# Interface edits in an antibody Fv designed against a helix-turn-helix protein

Target, a helix-turn-helix protein from Bacillales: MELVKRNWLAELRNDIGLTQEAVAKMAKIERSTYTKAENGYPVRVKTAKSIASVLGVNWTLFFDNNCDLKGQRDVVNHN

Starting Fv, numbered sequentially along its heavy (H:) and light (L:) chains: VH: QVQLKESGPGLVAPSQSLSITCTVSGFSLTSYTVNWIRQPPGKGLEWLGMIIPKGKTFYNSALKSRLSITKDNSKSQVFLKMNSLQTDDTARYYCARSDVSSATGLAFDYWGQGTLVTVSA VL: DIQMTQTTSSLSASLGDRVTISCRASHDALHNVNWYQQKPDGTLKLLIYYADNLYSGVPSRFSGSGSGTDYSLTISNLEQEDVATYFCQQFYNGQFTFGGGTKLEIK

A model of the two together, with the target as the first chain:
């Protein structure tokens, strides 16, 4: 199964300065579960809600086909 | 021993700029986020902004046009500048850190004692 | 933008009491709520992070709870040193927002 990395998730985390380990500890999930989420593996709604809470964003971003949080406004910038 | 200490001008006239320095010890600015918070006398706390380890800054959206946060990692100093002061900018100004690699994450685990800034003609 | 409301601005209680301080978010805070103590001299300390985790060195009589829009800080067995103002805080969309504070006094 081919995976599309959630680069928006990694960018969001890096933008606020949190490490993957910190997010995983706060969300009460394994670090490998968080790493898989950034790498495009399927994410259950409960896990998406926990991660989104830590990062201060809406969990529905995990399921939005055009999701690039930092580039949400940049989705129209096709230069 | 983790410490943060704010140093500011005390009294500033309206329309001028505020400059406050947060001097830190016991930790590196290359590994911790520093936040700025203010508290008007008798009132609550208001977050002003933060600077993360790599130097990116984030600001309270209502105040962003008047704020600038910078740092000098080698001097262990973080700087807050606020332009166009008015009397309602009178407050105690605090710096506080976040341990962004730990489970406390973005919480402010250590605070300075704060410095009072009075904006008065 | 999330608003955090502490409707009780002042509380009086007796030594040894169990005290609960409430904080309400305008939208689901999703457990991302921290609690701080401000002593009368202005000194601020972290008590609780991420709704229900006790910060290192904080006495175990402090606890946090809540979900959705409703969060609470509880002090069991109130002591004189707990005279302070208590603030809740939330992080959402790159912004920190504090509640208005609840001042706790001993009768």
């Amino acid at each position: 199964m081919e995976l599309v990395k959630r680069n928006w998730l990694a960018e969001l985390r890096n933008d606020i300065g949190l490490t993957q380990e910190a997010v995983a500890k706060m969300a009460k999930i394994e670090r490998s579960t968080y790493t898989k989420a950034e790498n495009g593996y399927p994410v259950r709604v409960k896990t998406a809600k926990s991660i989104a809470s830590v990062l201060g964003v809406n969990w529905t971003l995990f399921f939005d086909n055009n999701c690039d949080l930092k580039g949400q406004r940049d989705v129209v910038n096709h230069n | 021993q983790v410490q943060l200490k704010e140093s500011g001008p005390g009294l500033v006239a309206p329309s001028q700029s505020l400059s406050i320095t947060c001097t830190v010890s016991g930790f590196s600015l290359t590994s911790y986020t520093v936040n700025w918070i203010r508290q008007p006398p008798g009132k609550g706390l208001e977050w002003l902004g933060m600077i993360i380890p790599k130097g990116k800054t984030f600001y309270n959206s209502a105040l962003k046009s008047r704020l600038s946060i910078t740092k000098d990692n080698s001097k262990s100093q973080v700087f807050l500048k606020m332009n166009s002061l008015q009397t309602d900018d009178t407050a105690r100004y605090y710096c506080a850190r976040s341990d962004v690699s730990s489970a406390t994450g973005l919480a402010f685990d250590y605070w300075g004692q704060g410095t009072l800034v009075t904006v008065s003609a | 933008d999330i608003q955090m409301t502490q409707t009780t601005s002042s509380l009086s209680a007796s030594l040894g009491d169990r005290v609960t301080i409430s904080c309400r978010a305008s939208h689901d805070a999703l457990h991302n709520v921290n609690w701080y103590q401000q002593k009368p001299d202005g000194t601020l300390k972290l008590l609780i992070y991420y709704a229900d985790n006790l910060y290192s060195g904080v006495p175990s009589r402090f606890s946090g709870s809540g979900s959705g829009t409703d969060y609470s800080l509880t002090i069991s067995n109130l002591e004189q040193e707990d005279v302070a103002t208590y603030f809740c805080q939330q992080f959402y969309n790159g912004q920190f927002t504090f509640g208005g504070g609840t001042k706790l006094e001993i009768k």

All structures and outcomes below were predicted rather than measured, and real binding may differ.

## CDR-L2 and CDR-L1

The first mutant, L:D52K, reversed the charge of a CDR-L2 aspartate that formed a salt bridge with target K28. Relative to the starting design, the edit was predicted to be neutral for binding. The new lysine lay close to target K28, replacing an attraction with a pair of like charges. That this cost so little suggested that the salt bridge contributed little, perhaps because water screened the charges. The starting sequence remained the working design.

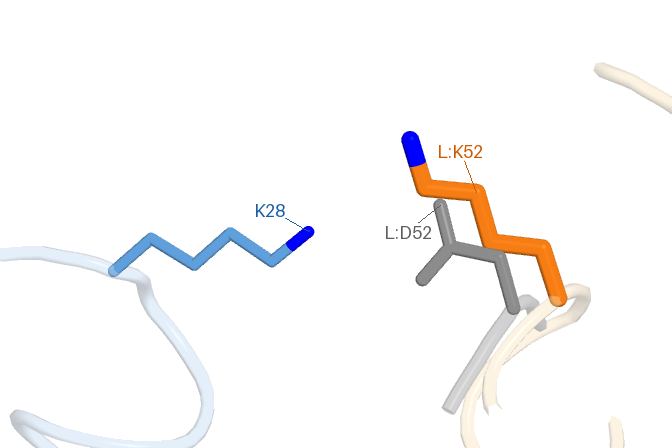
L:D52K and target K28, with the old side chain in gray, the new one in orange and the target in blue. In every panel, a dashed line is a polar contact in that particular model; a bond that most other predictions lack is treated as absent in the text.

L:L30G removed the side chain of a CDR-L1 leucine that rested against target S53 and hydrogen-bonded to it through the backbone. The prediction pointed to a gain in affinity, and the edit entered the working design. The glycine only grazed target S53, and the hydrogen bond was gone, so the contacts did not explain the gain. Possibly the smaller, more flexible residue relieved strain in the loop.

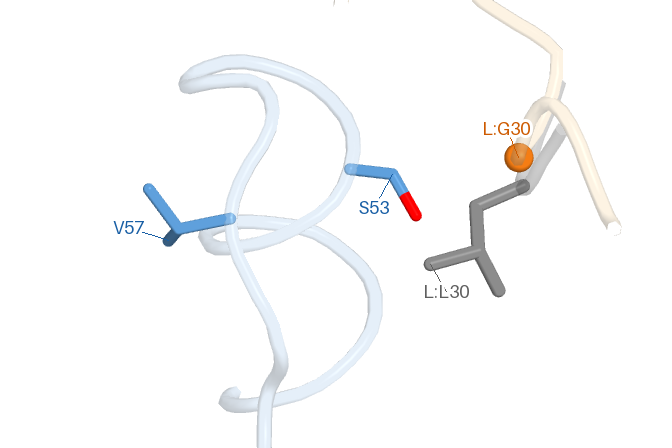
L:L30G with target S53 and V57.

## Contacts around target D15 to M26

H:G105L added a branched hydrophobic side chain in CDR-H3, where the glycine had made only marginal contact with target L18 and M26. Against the working design, this mutant lost on predicted binding and was set aside. The leucine did pack against target A22 and M26, but accommodating it may have cost more than those contacts returned, either through crowding or by disturbing a backbone shape suited to glycine.

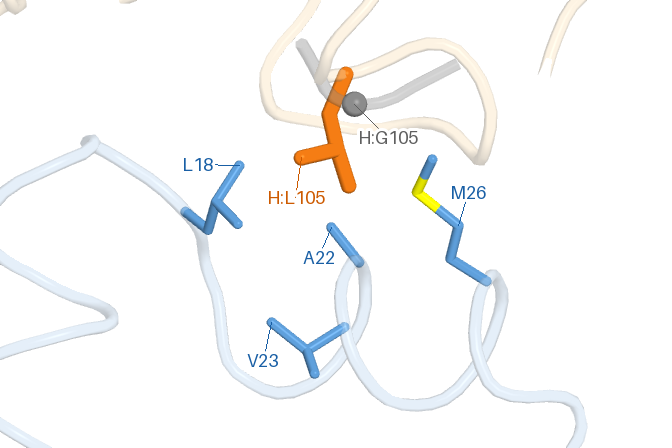
H:G105L with target L18, A22, V23 and M26.

In CDR-H2, H:I52L exchanged an isoleucine lying against target G17 for its isomer. The modelled complex bound less tightly than that of the working design, so isoleucine was retained. The leucine contacted target I16 instead, and in CDR-H3 both H:V100 and H:L106 lost their packing with target L18. Moving the branch point of one side chain appeared to shift the fit of a neighbouring loop, despite the similar size and hydrophobicity.

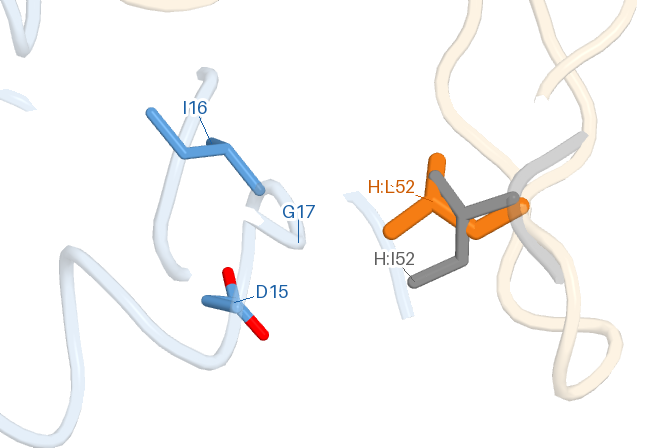
H:I52L with target D15, I16 and G17, the old binder superposed on the new pose.

L:Y50A truncated a CDR-L2 tyrosine whose side chain lay against target M26 and V54. Predicted binding dropped, and the edit was not kept. The alanine made a backbone hydrogen bond to target K28, but the packing was lost, as was the hydrogen bond from L:N32 to the backbone of target V54. The ring probably both covered a hydrophobic patch and helped position the adjacent light-chain contacts.

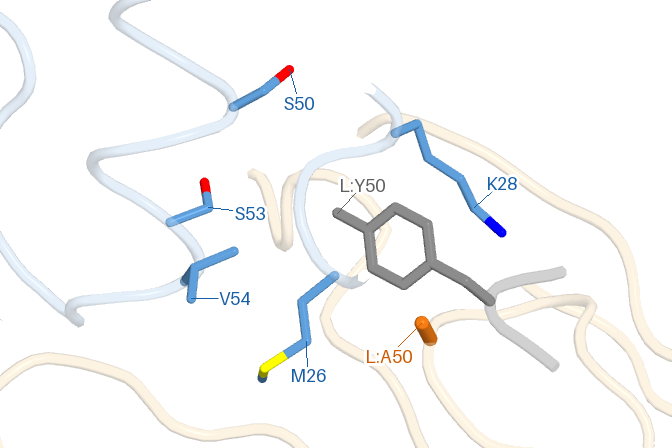
L:Y50A with target M26, K28, S50, S53 and V54.

L:Y50W placed a larger aromatic group at the same position, in place of the tyrosine contacting target M26 and V54. This edit was predicted to be detrimental to binding, and tyrosine stayed. The tryptophan packed against target M26, S53 and V54 and hydrogen-bonded to the M26 backbone, yet L:N32 again lost its bond to target V54. With both a smaller and a larger residue sharing that loss, tyrosine seemed to offer the size that let packing and hydrogen bonding coexist.

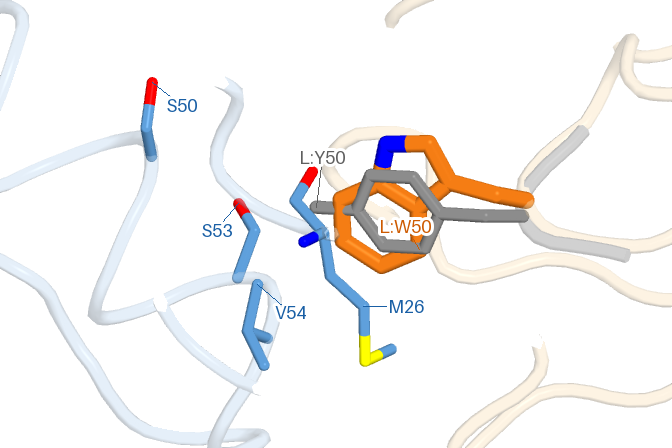
L:Y50W with target M26, S50, S53 and V54.

H:K56Y replaced a CDR-H2 lysine that lay along target D15 and formed a salt bridge with it. The computed result indicated a loss of affinity, and the working design was unchanged. The tyrosine scarcely reached target D15. A bulky, uncharged ring was presumably a poor match for this acidic spot, although the mutant did not separate the cost of adding the ring from that of removing the charge.

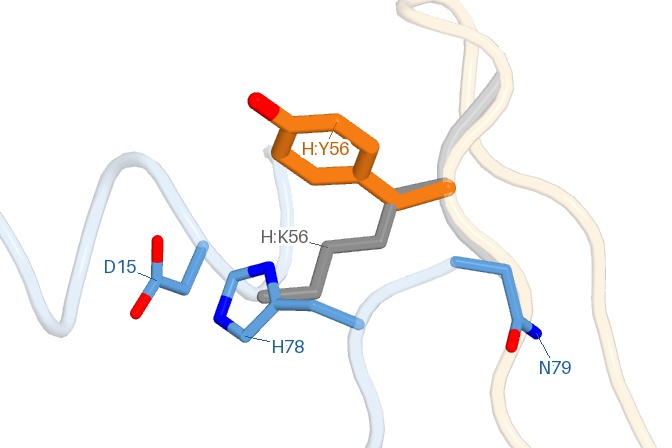
H:K56Y with target D15, H78 and N79, the old binder superposed on the new pose.

## CDR-H3 and CDR-L3

H:V100P altered a CDR-H3 valine that contacted target G17 and L18 and shared a main-chain hydrogen bond with target T19. The mutant outperformed the working design in predicted binding and was carried forward, together with L:L30G. Proline preserved all of these interactions; although it lacks an amide hydrogen, its carbonyl can still accept a hydrogen bond. With the contacts unchanged, a plausible explanation was that its ring held the loop in a shape suited to the target.

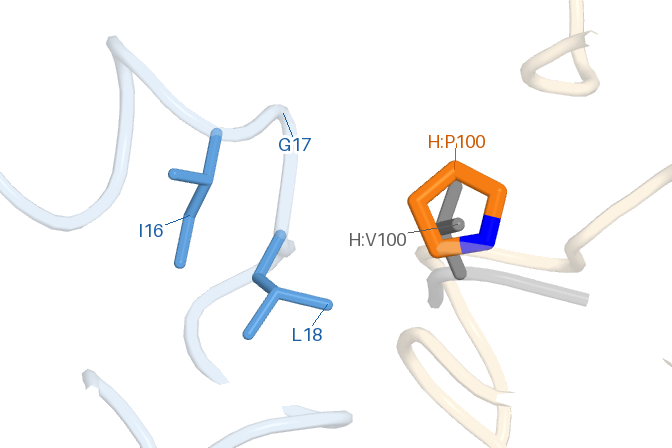
H:V100P with target I16, G17 and L18.

L:F91Y added a hydroxyl to the CDR-L3 phenylalanine nestled against target I16, L55 and G56. The resulting complex was predicted to be less tightly bound, and the edit was discarded. The tyrosine still met target I16 and G56 but no longer packed against L55. This largely nonpolar site probably accommodated the hydroxyl poorly, since the group takes up room and is costly to bury without a partner.

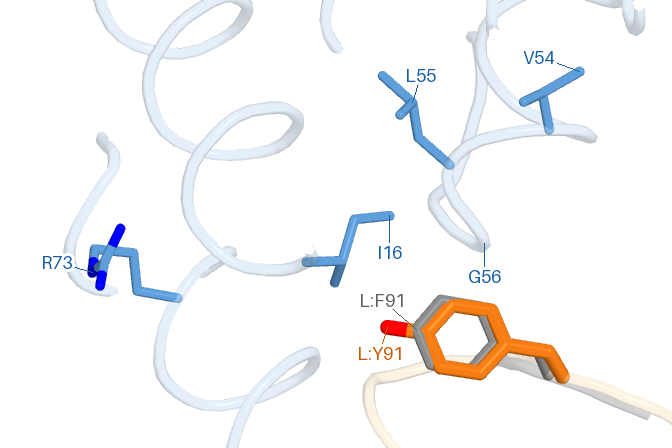
L:F91Y with target I16, V54, L55, G56 and R73.

H:P100A substituted alanine for the recently introduced proline, which touched target G17 and L18 and bonded to the T19 backbone. Computed binding fell, so proline remained in the working design. Alanine kept the same packing partners and the same hydrogen bond. Because valine, proline and alanine all made these interactions, the advantage of proline more likely came from backbone restraint than from any particular contact.

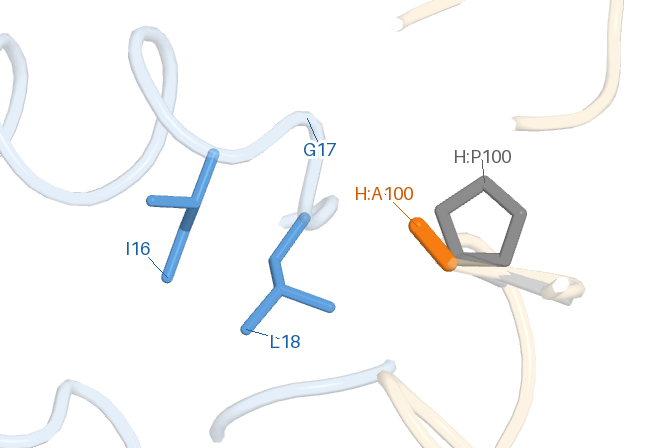
H:P100A with target I16, G17 and L18.

H:G105R introduced a long, charged side chain at the CDR-H3 glycine that lightly brushed target L18 and M26. The edit was predicted to be severely detrimental to binding and was rejected. The mutant could not be placed reliably on the target, so no new contacts could be assigned. Taken with the leucine mutant, this suggested that the position needed the small size or backbone freedom of glycine, and that a charge beside hydrophobic residues added a further penalty.

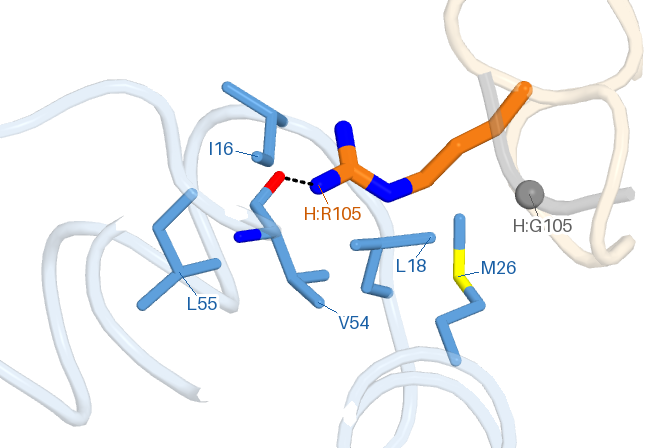
H:G105R with target I16, L18, M26, V54 and L55.

In CDR-L3, L:N93L replaced an asparagine whose main chain was hydrogen-bonded to that of target G56. The prediction indicated no real difference in affinity, and asparagine was kept. The leucine maintained the hydrogen bond and added a contact with target V75, to no evident benefit. The position seemed to act mainly through its backbone, which would explain why polar and hydrophobic side chains served about equally.

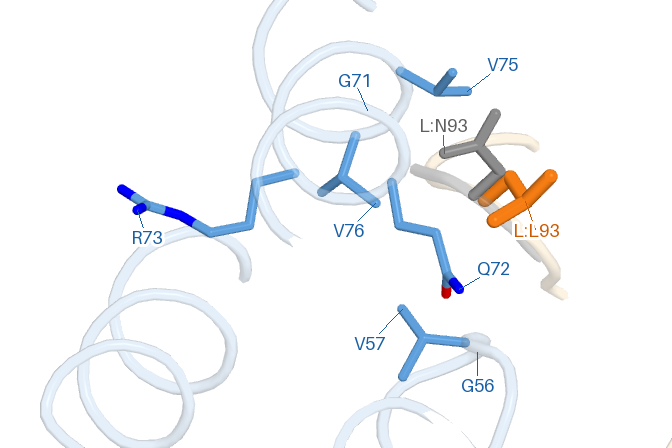
L:N93L with nearby target residues, including G56, V57 and V75.

L:F91I put a branched aliphatic residue in place of the aromatic ring that contacted target I16, L55 and G56. Against the working design, the mutant lost heavily on predicted binding, and phenylalanine was retained. No dependable binding geometry emerged, leaving the cause uncertain. Considered alongside the tyrosine mutant, the result implied that hydrophobicity alone was insufficient and that the site favored the reach and flat shape of a nonpolar ring.

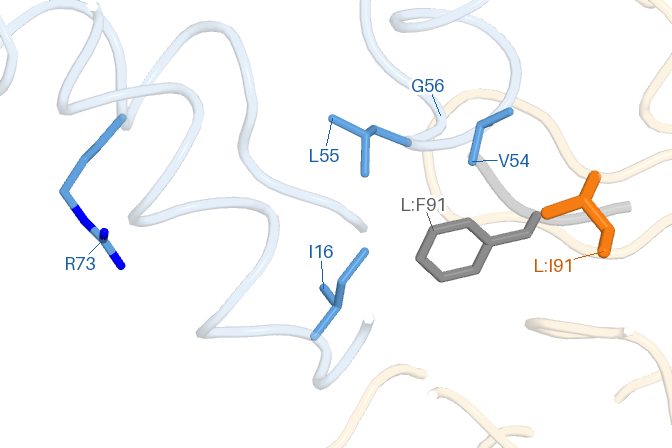
L:F91I with target I16, V54, L55, G56 and R73.

H:S102N enlarged a CDR-H3 serine that made only glancing contact with target A22 and M26. The modelled complex bound about as tightly as that of the working design, and the edit was not adopted. The asparagine was similarly peripheral to both residues. Exchanging one small polar side chain for another probably mattered little because neither engaged the target closely.

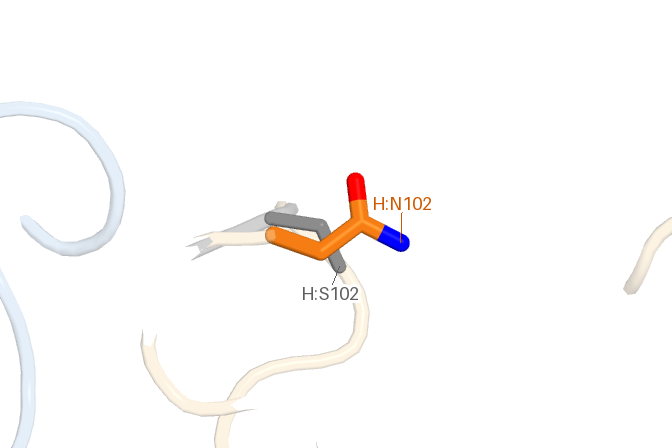
H:S102N, with no target residue near enough to be drawn.

## CDR-H2 beside target D15

H:F58K converted a CDR-H2 phenylalanine that lay against target D15 into lysine. Predicted binding rose, and the edit joined the working design. The lysine packed against target I16, presumably through its aliphatic stem. A flexible, positively charged residue may have suited the surroundings of the acidic target D15 better than an aromatic ring, although no new salt bridge was seen.

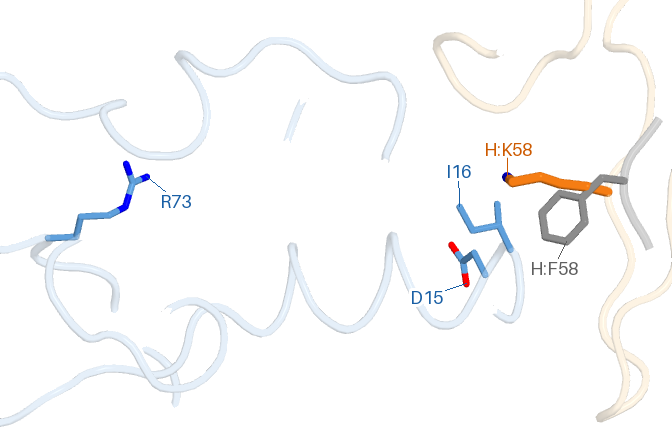
H:F58K with target D15, I16 and R73.

In this background, H:K56N shortened and neutralized the lysine that packed and formed a salt bridge with target D15. The edit was expected to be neutral for binding, and lysine was left in place. The asparagine made no persistent contact with the target, so the salt bridge appeared dispensable here. The earlier loss with tyrosine may therefore have reflected its bulk, or the newly added H:K58 may have compensated for the missing charge.

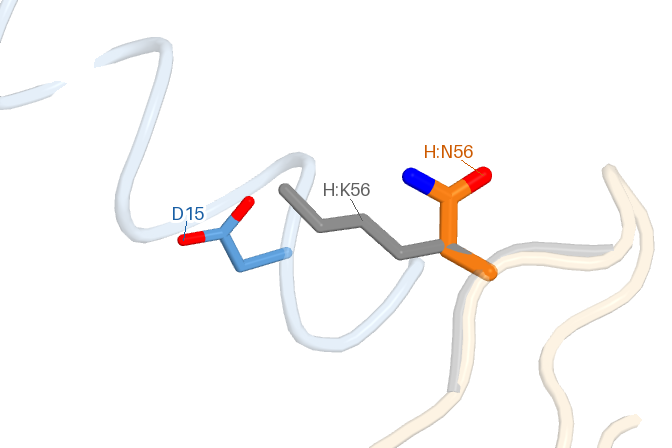
H:K56N with target D15.

## The interface as a whole

The best design combined L:L30G, H:V100P and H:F58K. It was predicted to bind far better than the starting Fv, and its interface was modelled with confidence.

Final sequence: VH: QVQLKESGPGLVAPSQSLSITCTVSGFSLTSYTVNWIRQPPGKGLEWLGMIIPKGKTKYNSALKSRLSITKDNSKSQVFLKMNSLQTDDTARYYCARSDPSSATGLAFDYWGQGTLVTVSA VL: DIQMTQTTSSLSASLGDRVTISCRASHDAGHNVNWYQQKPDGTLKLLIYYADNLYSGVPSRFSGSGSGTDYSLTISNLEQEDVATYFCQQFYNGQFTFGGGTKLEIK

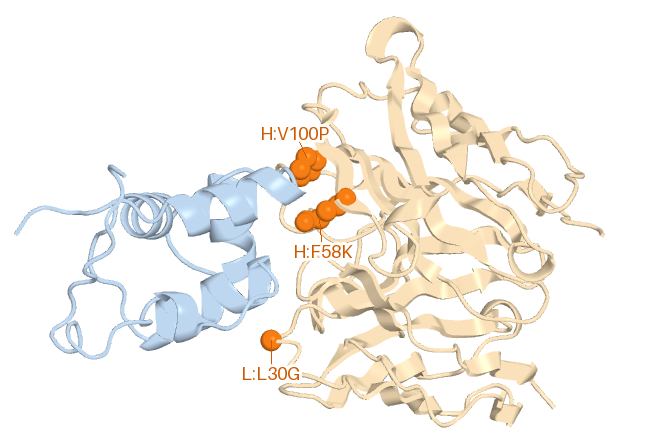
The whole final complex, with the target in pale blue, the binder in pale orange and side chains that differ from the start as orange spheres.

The predictions favored closely fitted hydrophobic packing on two stretches of the target, D15 to M26 and S53 to V57, secured by hydrogen bonds to the target backbone. In the heavy chain, they preferred isoleucine at H:52 against target I16 and G17, lysine over phenylalanine at H:58 against I16, and proline at H:100 against L18 and T19. H:M50 and H:L106, which were not varied, added packing on target I16 and on L18 and M26, respectively.

In the light chain, the predictions favored phenylalanine at L:91 against target I16, L55 and G56, tyrosine at L:50 against M26 and V54, and glycine over leucine at L:30. L:Y92 covered target G56 and V57, while L:N32 bonded to the target backbone at S53 and V54, and L:N93 at G56.

The substitutions tried at L:52, L:93 and H:102 were tolerated, as was asparagine at H:56, and neither salt bridge appeared essential. The predictions disfavored large side chains at H:105, tyrosine at H:56, alanine at H:100, and even conservative changes of shape at H:52, L:50 and L:91. Overall, they rewarded preserving the fit of these central residues more than adding contacts around them.